The target is a DUF1569 domain-containing protein from Flavobacteriaceae.

Target sequence: MDSQLYDIAYLIQFRDSLNANVSKSPVAWHLDHTLKVVNRIHNILRSSDPTVYEKRFSLARAFSFTFGYIPRGRAKSPAAVLPPKEIKTEDILSQLEEARENLSDLEKLDQNVNFVHPVFGQLNKKQTKRFLKIHTKHHLKIIRDILGKV

Starting binder sequence: MSFELRLRRRNPREYRLFRRFYRFVKRVLASRDPSRYSDEALEFLAEVAEAFAGDPEAREFLVELLFNLLNERIDELIDQ

The predicted pose of the binder on its target:
Amino acid sequence: MDSQLYDIAYLIQFRDSLNANVSKSPVAWHLDHTLKVVNRIHNILRSSDPTVYEKRFSLARAFSFTFGYIPRGRAKSPAAVLPPKEIKTEDILSQLEEARENLSDLEKLDQNVNFVHPVFGQLNKKQTKRFLKIHTKHHLKIIRDILGKV
Amino acid sequence: MSFELRLRRRNPREYRLFRRFYRFVKRVLASRDPSRYSDEALEFLAEVAEAFAGDPEAREFLVELLFNLLNERIDELIDQ
């Protein structure tokens, strides 16, 4: 995740770039959304009860996590992680700093802190770290496609 | 031309594995206890990961197909 947060910081300079052939949303939307997901999921993990985690089989999780791929546009994002209509650079920077702190704090949490993903089911700490890497990678690729970069 | 037809032409071995994967997913999603397939799914995943190691487009297509079939199954259950 550290290299991905470095990439997010770099991409802020392109915040207003838009390519409707790739995404209906500008770069700023993807940056803000990605950071909201990181920070919201961390807060859920920190407040979770580790004793209720149960390892369950998920075919979707097994294949998606192994191949590091989440299909684009398959599920609506929860309202809590949707960016506002006006996205301020200062808010992206604030969320980025929060994400850096939260990723450091994440390493200290119990192995079985958990949250429930609507497609992948209940995820513990290790599975959540993998999900966040894949989710961030997904939006970074969309941003690179908007900018016409490989 | 659909991805399936392009895959069939360019890599018949991957295409045959893709067909086996499609049938396996349909069976798992039709099951009342999908967890009983966990060992078979892991074996299948290992085979697919190796066979498609140099073909990221095929890997992404497999995951796309899985999510499409999952969404179709969810829609069927909602309609009940």

All structures and binding outcomes here are computed from models of the complex rather than measured.

## Mutant 1: Ser35Trp

Ser35, in the binder's third helix, only grazes the target's loop residue Phe57. Ser35Trp seems, in the prediction, to diminish affinity sharply. The mutant cannot be placed reliably on the target, so its contacts are unknown. The rigid indole ring may be too bulky for this spot. The starting design remains the current lead.

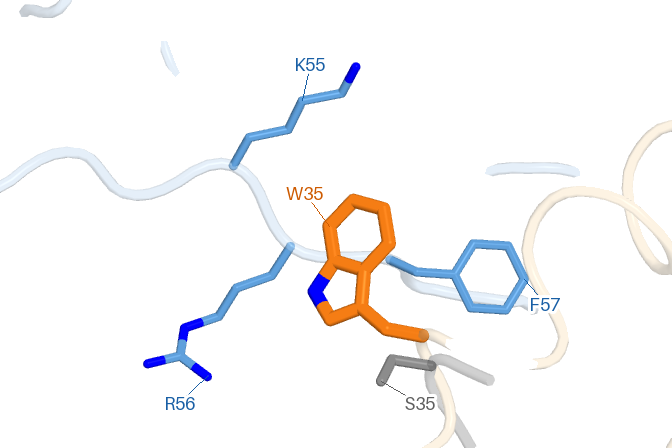
Ser35Trp near target Lys55, Arg56 and Phe57, with the old side chain in gray, the new one in orange and target residues in blue. Only one of the repeated predictions is pictured each time, with dashes for its possible hydrogen bonds; the text goes by what most predictions agree on, which may be fewer bonds.

## Mutant 2: Phe21Ile

Phe21, in the binder's second helix, rests against target Phe63. Compared with the current lead, Phe21Ile is predicted to bind more weakly. Again no dependable binding geometry emerges. Isoleucine is hydrophobic but lacks the flat ring that plausibly suits an aromatic partner. Phe21 stays.

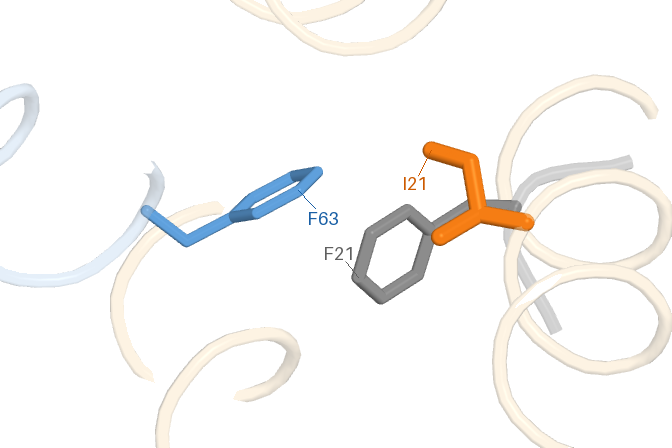
Phe21Ile beside target Phe63.

## Mutant 3: Asn68Ala

Asn68, in the binder's fourth helix, hydrogen-bonds to the target's loop residue Arg74. For Asn68Ala, the prediction is enhanced binding. Alanine only brushes Arg74, and binder Glu64 also loses its salt bridge to that arginine, so the contacts do not explain the gain. Exposed polar pairs often contribute little because water competes for them, and alanine may stabilize the helix. This mutant becomes the current lead.

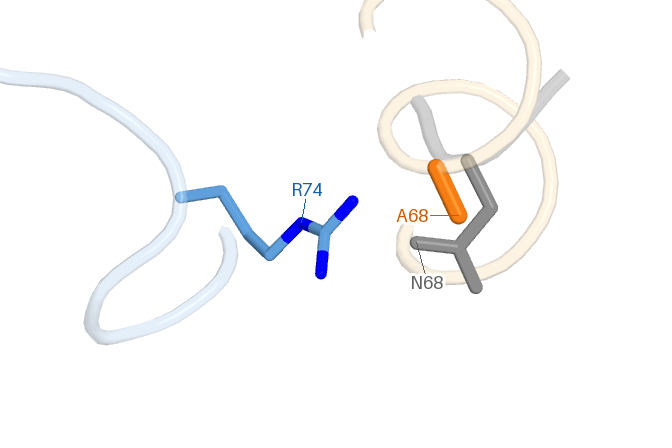
Asn68Ala beside target Arg74.

## Mutant 4: Glu64Asp

Binder Glu64 hydrogen-bonds to target Tyr69 and lies against both that residue and Pro71. Predicted binding under Glu64Asp is improved. Aspartate keeps the same interactions with one methylene fewer, perhaps giving up less flexibility to hold them. The mutation joins Asn68Ala in the current lead.

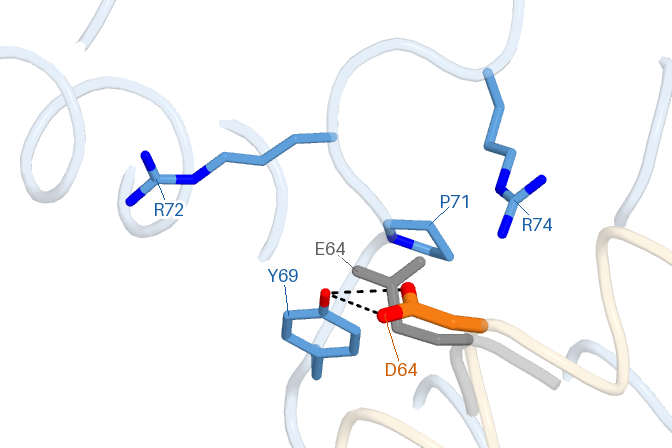
Glu64Asp with target Tyr69, Pro71, Arg72 and Arg74.

## Mutant 5: Ala41Leu + Ala49Met

Both alanines lie in the binder's third helix, Ala41 against target Phe57 and Ala49 against target Phe67. Ala41Leu + Ala49Met appears to diminish computed affinity greatly. The model finds no convincing placement for the binder. Larger side chains may hold the helix away from the target, but either mutation or both could be responsible. Neither is kept.

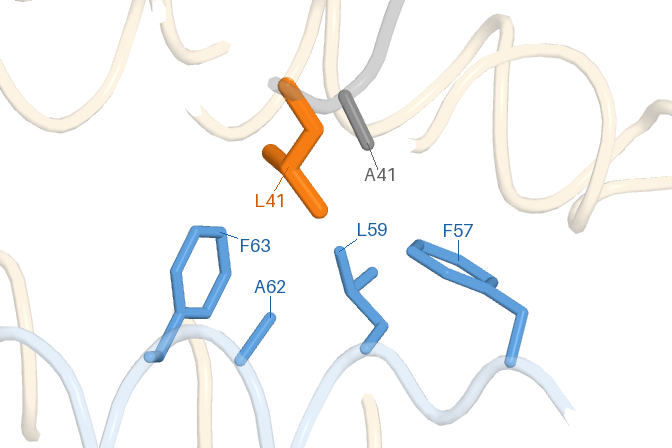
Ala41Leu with target Phe57, Leu59, Ala62 and Phe63.

## Mutant 6: Glu60Asp

Glu60, in the binder's fourth helix, leans on target Tyr69. Against the current lead, Glu60Asp is predicted to be much weaker. Aspartate still touches Tyr69, leaving the size of the loss unexplained. Glutamate's extra length may fit the ring better, or its greater helix propensity may matter. The shortening that helps at position 64 does not transfer here, and Glu60 stays.

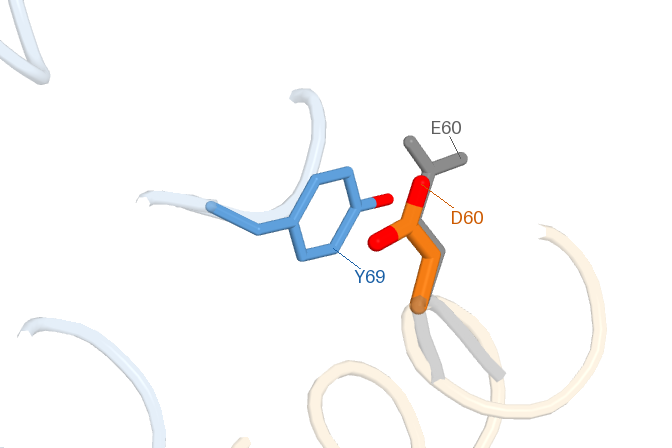
Glu60Asp beside target Tyr69.

## Mutant 7: Val63Ala

Binder Val63 nestles among target Phe63, Ser64, Phe67, Tyr69 and Pro71. The prediction for Val63Ala is reduced binding. Alanine no longer reaches target Ser64 or Phe67, and neighboring binder Asp64 loses its hydrogen bond to Tyr69 and its packing against Tyr69 and Pro71. Valine probably both fills this largely hydrophobic hollow and helps seat its neighbor. It is retained.

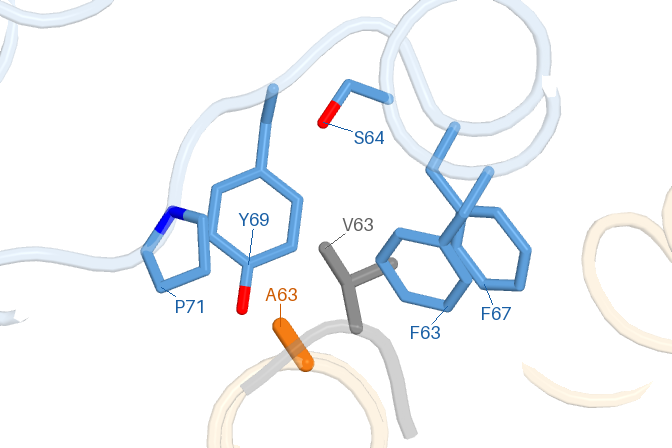
Val63Ala among target Phe63, Ser64, Phe67, Tyr69 and Pro71.

## Mutant 8: Leu70Phe

Leu70, in the binder's fourth helix, contacts the target's loop residue Val119. Modeled binding under Leu70Phe is impaired. Phenylalanine still meets Val119, and binder Val48 gains a contact with target Phe63, so lost contacts are not the explanation. The larger ring may force a less favorable fit. The current lead keeps Leu70.

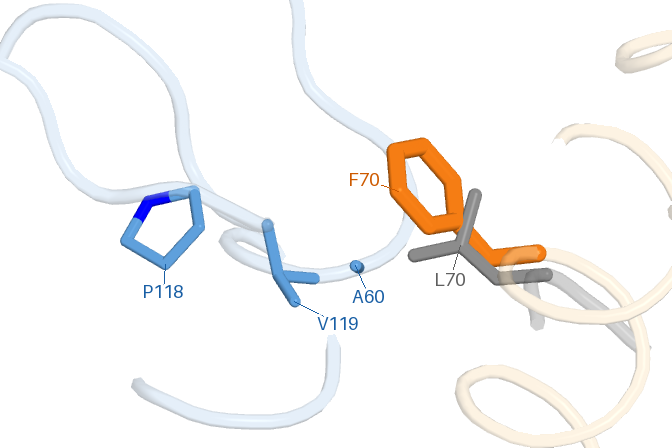
Leu70Phe with target Ala60, Pro118 and Val119.

## Mutant 9: Ser35Gln

Binder Ser35 still makes only a glancing contact with target Phe57. Ser35Gln seems to enhance predicted affinity. Glutamine lies along target Arg56 and Phe57 and hydrogen-bonds to the Phe57 backbone, although binder Phe67 loses contact with target Ser64. A slender, flexible side chain with an amide tip can probably reach this loop where serine falls short and tryptophan is too bulky. Gln35 enters the current lead.

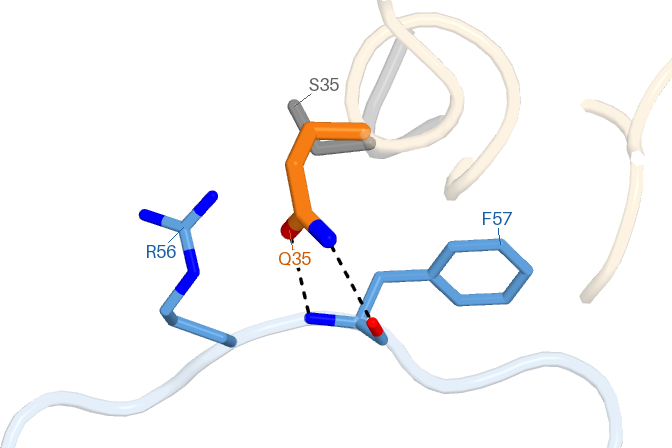
Ser35Gln beside target Arg56 and Phe57.

## Mutant 10: Phe18Leu + Leu66Ile

Phe18, in the binder's second helix, has no persistent contact with the target, while Leu66, in the fourth, sits against target Leu59, Ala60 and Phe63. Relative to the current lead, Phe18Leu + Leu66Ile is predicted to be stronger. Leu18 likewise makes no lasting contact, and Ile66 keeps the same partners. The gain could reflect a snugger interface or better packing within the binder, and neither mutation can be credited alone. Both are carried forward.

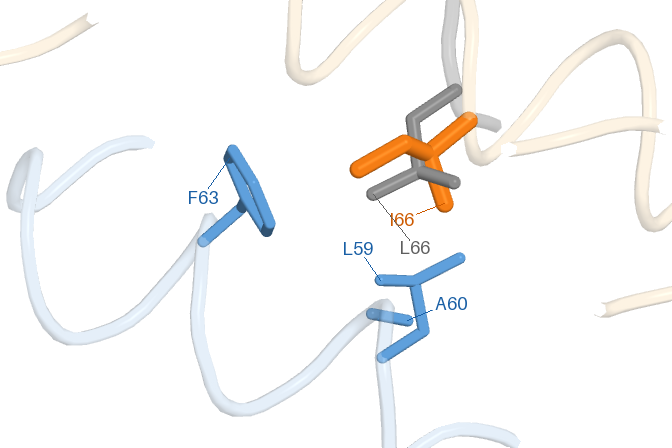
Leu66Ile with target Leu59, Ala60 and Phe63.

## Mutant 11: Leu45Tyr

Leu45, in the binder's third helix, fits against Ala62, Phe63, Thr66 and Phe67 of a target helix. For Leu45Tyr, the model predicts greatly reduced binding. Tyrosine gains a hydrogen bond to Thr66 but loses target Phe67, while binder Val48 picks up target Phe63. The long ring probably disturbs a close hydrophobic fit, at a cost the hydrogen bond cannot repay. Leu45 stays.

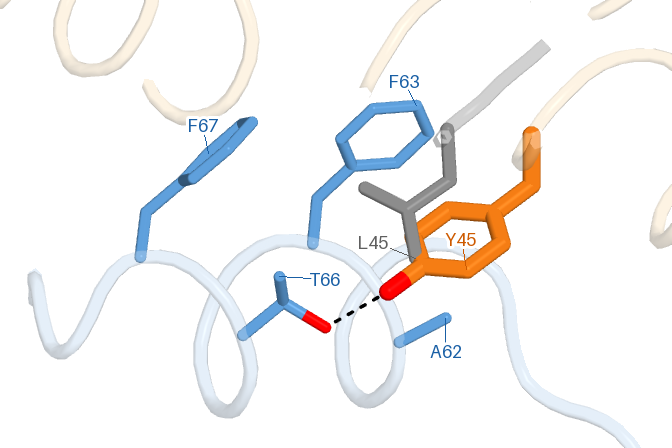
Leu45Tyr against target Ala62, Phe63, Thr66 and Phe67.

## Mutant 12: Asn71Ser

Asn71, in the binder's fourth helix, is just within reach of target Arg74. Predicted binding under Asn71Ser is essentially preserved. Serine's contact with the arginine is equally faint, suggesting that this position contributes little. The current lead is unchanged.

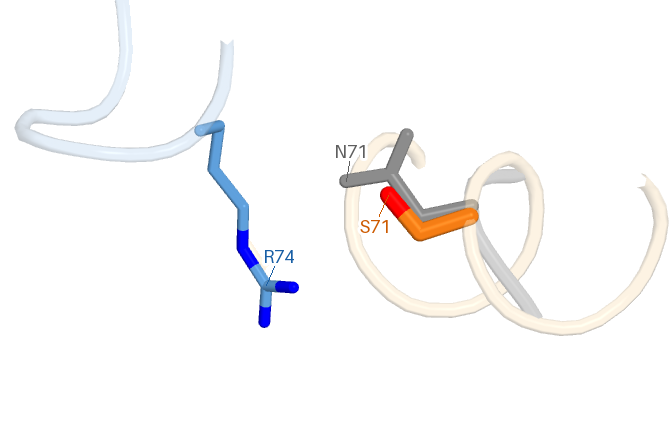
Asn71Ser near target Arg74.

## Mutant 13: Asn71Gln

Here binder Asn71, with its marginal contact to target Arg74, is lengthened instead. Asn71Gln seems to leave computed affinity about intact. Glutamine also only skims the arginine, so side-chain length appears unimportant among these polar residues. Asn71 is kept.

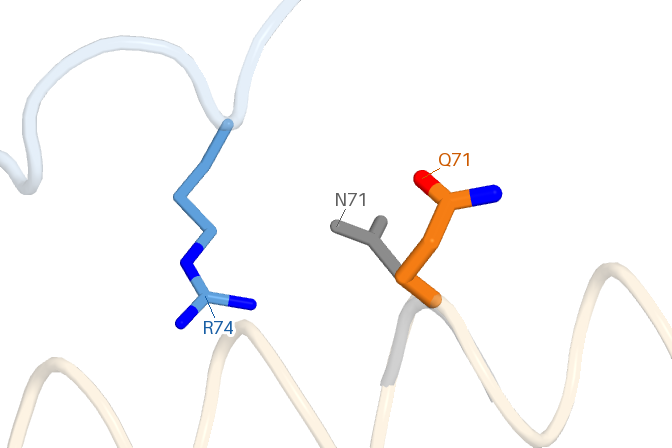
Asn71Gln near target Arg74.

## Mutant 14: Phe21Leu

Binder Phe21, the partner of target Phe63, now receives a different aliphatic replacement. Compared with the current lead, Phe21Leu is predicted to be weaker. Leucine still touches Phe63, but binder Phe67 loses contact with target Arg74. Since isoleucine also fares worse, the position probably needs phenylalanine's size or aromatic face as well as its hydrophobicity. Phe21 remains.

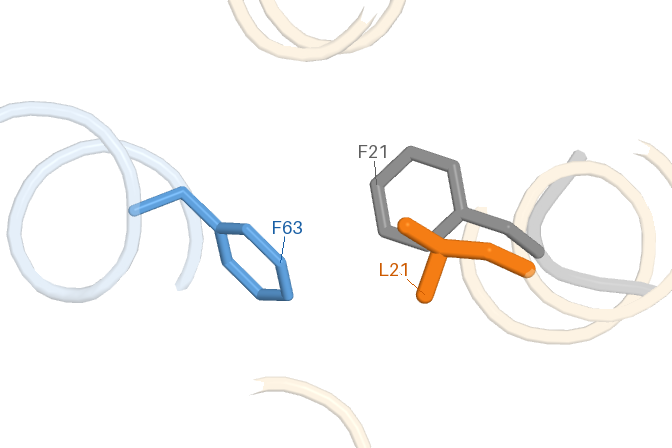
Phe21Leu beside target Phe63.

## Mutant 15: Arg59Gln

Arg59, in the binder's fourth helix, lies against target Phe67. The prediction for Arg59Gln is little or no change in binding. Glutamine maintains the contact, and binder Leu62 settles against the same ring. The positive charge appears dispensable, but with no gain the current lead stands.

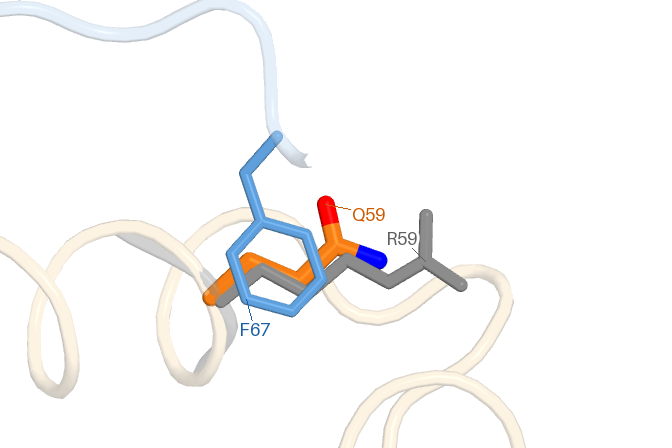
Arg59Gln beside target Phe67.

## Mutant 16: Leu62Glu

Leu62, also in the binder's fourth helix, has only a light contact with target Phe67. Modeled binding under Leu62Glu is severely impaired. Glutamate lies against target Phe63, and binder Ile66 loses target Leu59. Placing a carboxylate among hydrophobic residues probably costs it favorable hydration, and leucine may also support the binder's core. A light contact does not mean a position is free to vary, and Leu62 stays.

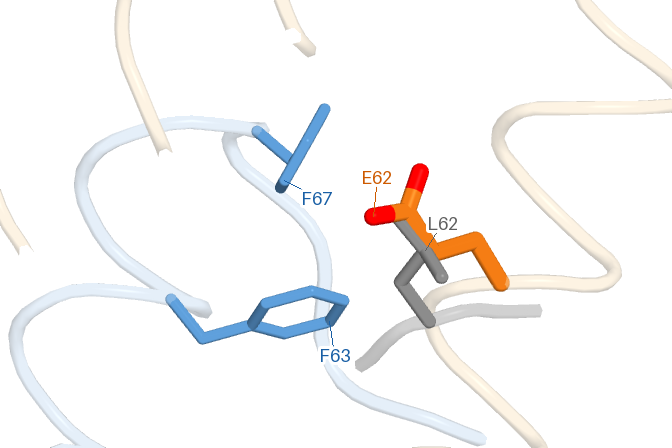
Leu62Glu with target Phe63 and Phe67.

## Mutant 17: Arg59Lys

Binder Arg59, resting on target Phe67, is replaced by another basic residue. Arg59Lys seems to leave predicted affinity much as it is. Lysine keeps the contact, as glutamine does, suggesting that the hydrocarbon stem matters more than the group at its tip. The current lead retains Arg59.

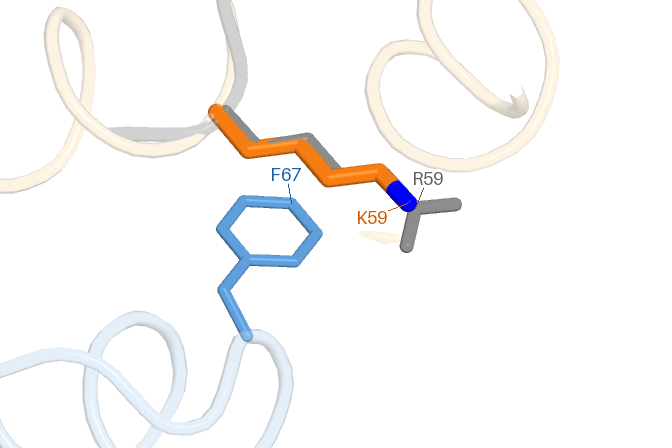
Arg59Lys beside target Phe67.

## What the predictions favor

The best design is mutant 10, which carries Phe18Leu + Ser35Gln + Glu64Asp + Leu66Ile + Asn68Ala. It has a confidently modeled interface and is predicted to bind far better than the starting design.

Final binder sequence: MSFELRLRRRNPREYRLLRRFYRFVKRVLASRDPQRYSDEALEFLAEVAEAFAGDPEAREFLVDLIFALLNERIDELIDQ

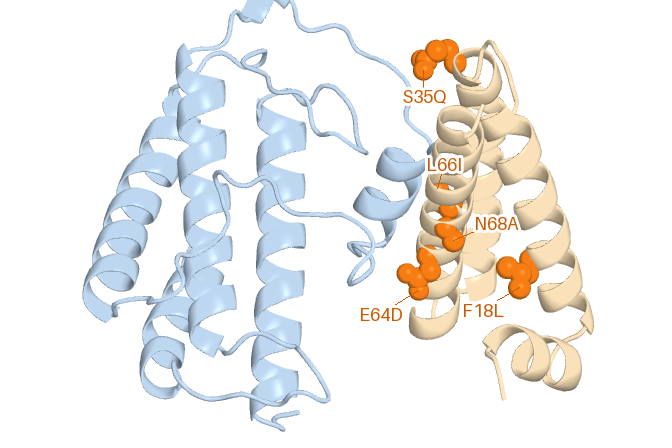
The final complex, with the target in pale blue, the binder in pale orange and the side chains that differ from the start as orange spheres.

The predictions favor a closely fitted hydrophobic surface over the target helix bearing Leu59, Phe63 and Phe67. On the binder, this means an aromatic ring at position 21, leucine at 45 and 62, and valine at 63. Isoleucine at 66 and leucine at 18 are favored as a pair. Binder Val25, Val28, Ser38, Val48 and Phe67 also line the interface but are untested, with the last reaching target Val119 and Phe120.

At the target's loops, the predictions favor polar side chains of the appropriate length: binder Gln35 for the Phe57 backbone, and binder Glu60 and Asp64 for Tyr69. Polar bonds to target Arg74 appear unnecessary, and alanine is preferred to asparagine at binder position 68. Positions 59 and 71 tolerate the polar alternatives tried.

The changes to avoid in the binder are bulky rings at 35, 45 or 70, joint enlargement of Ala41 and Ala49, smaller side chains at 21, 60 or 63, and a negative charge at 62.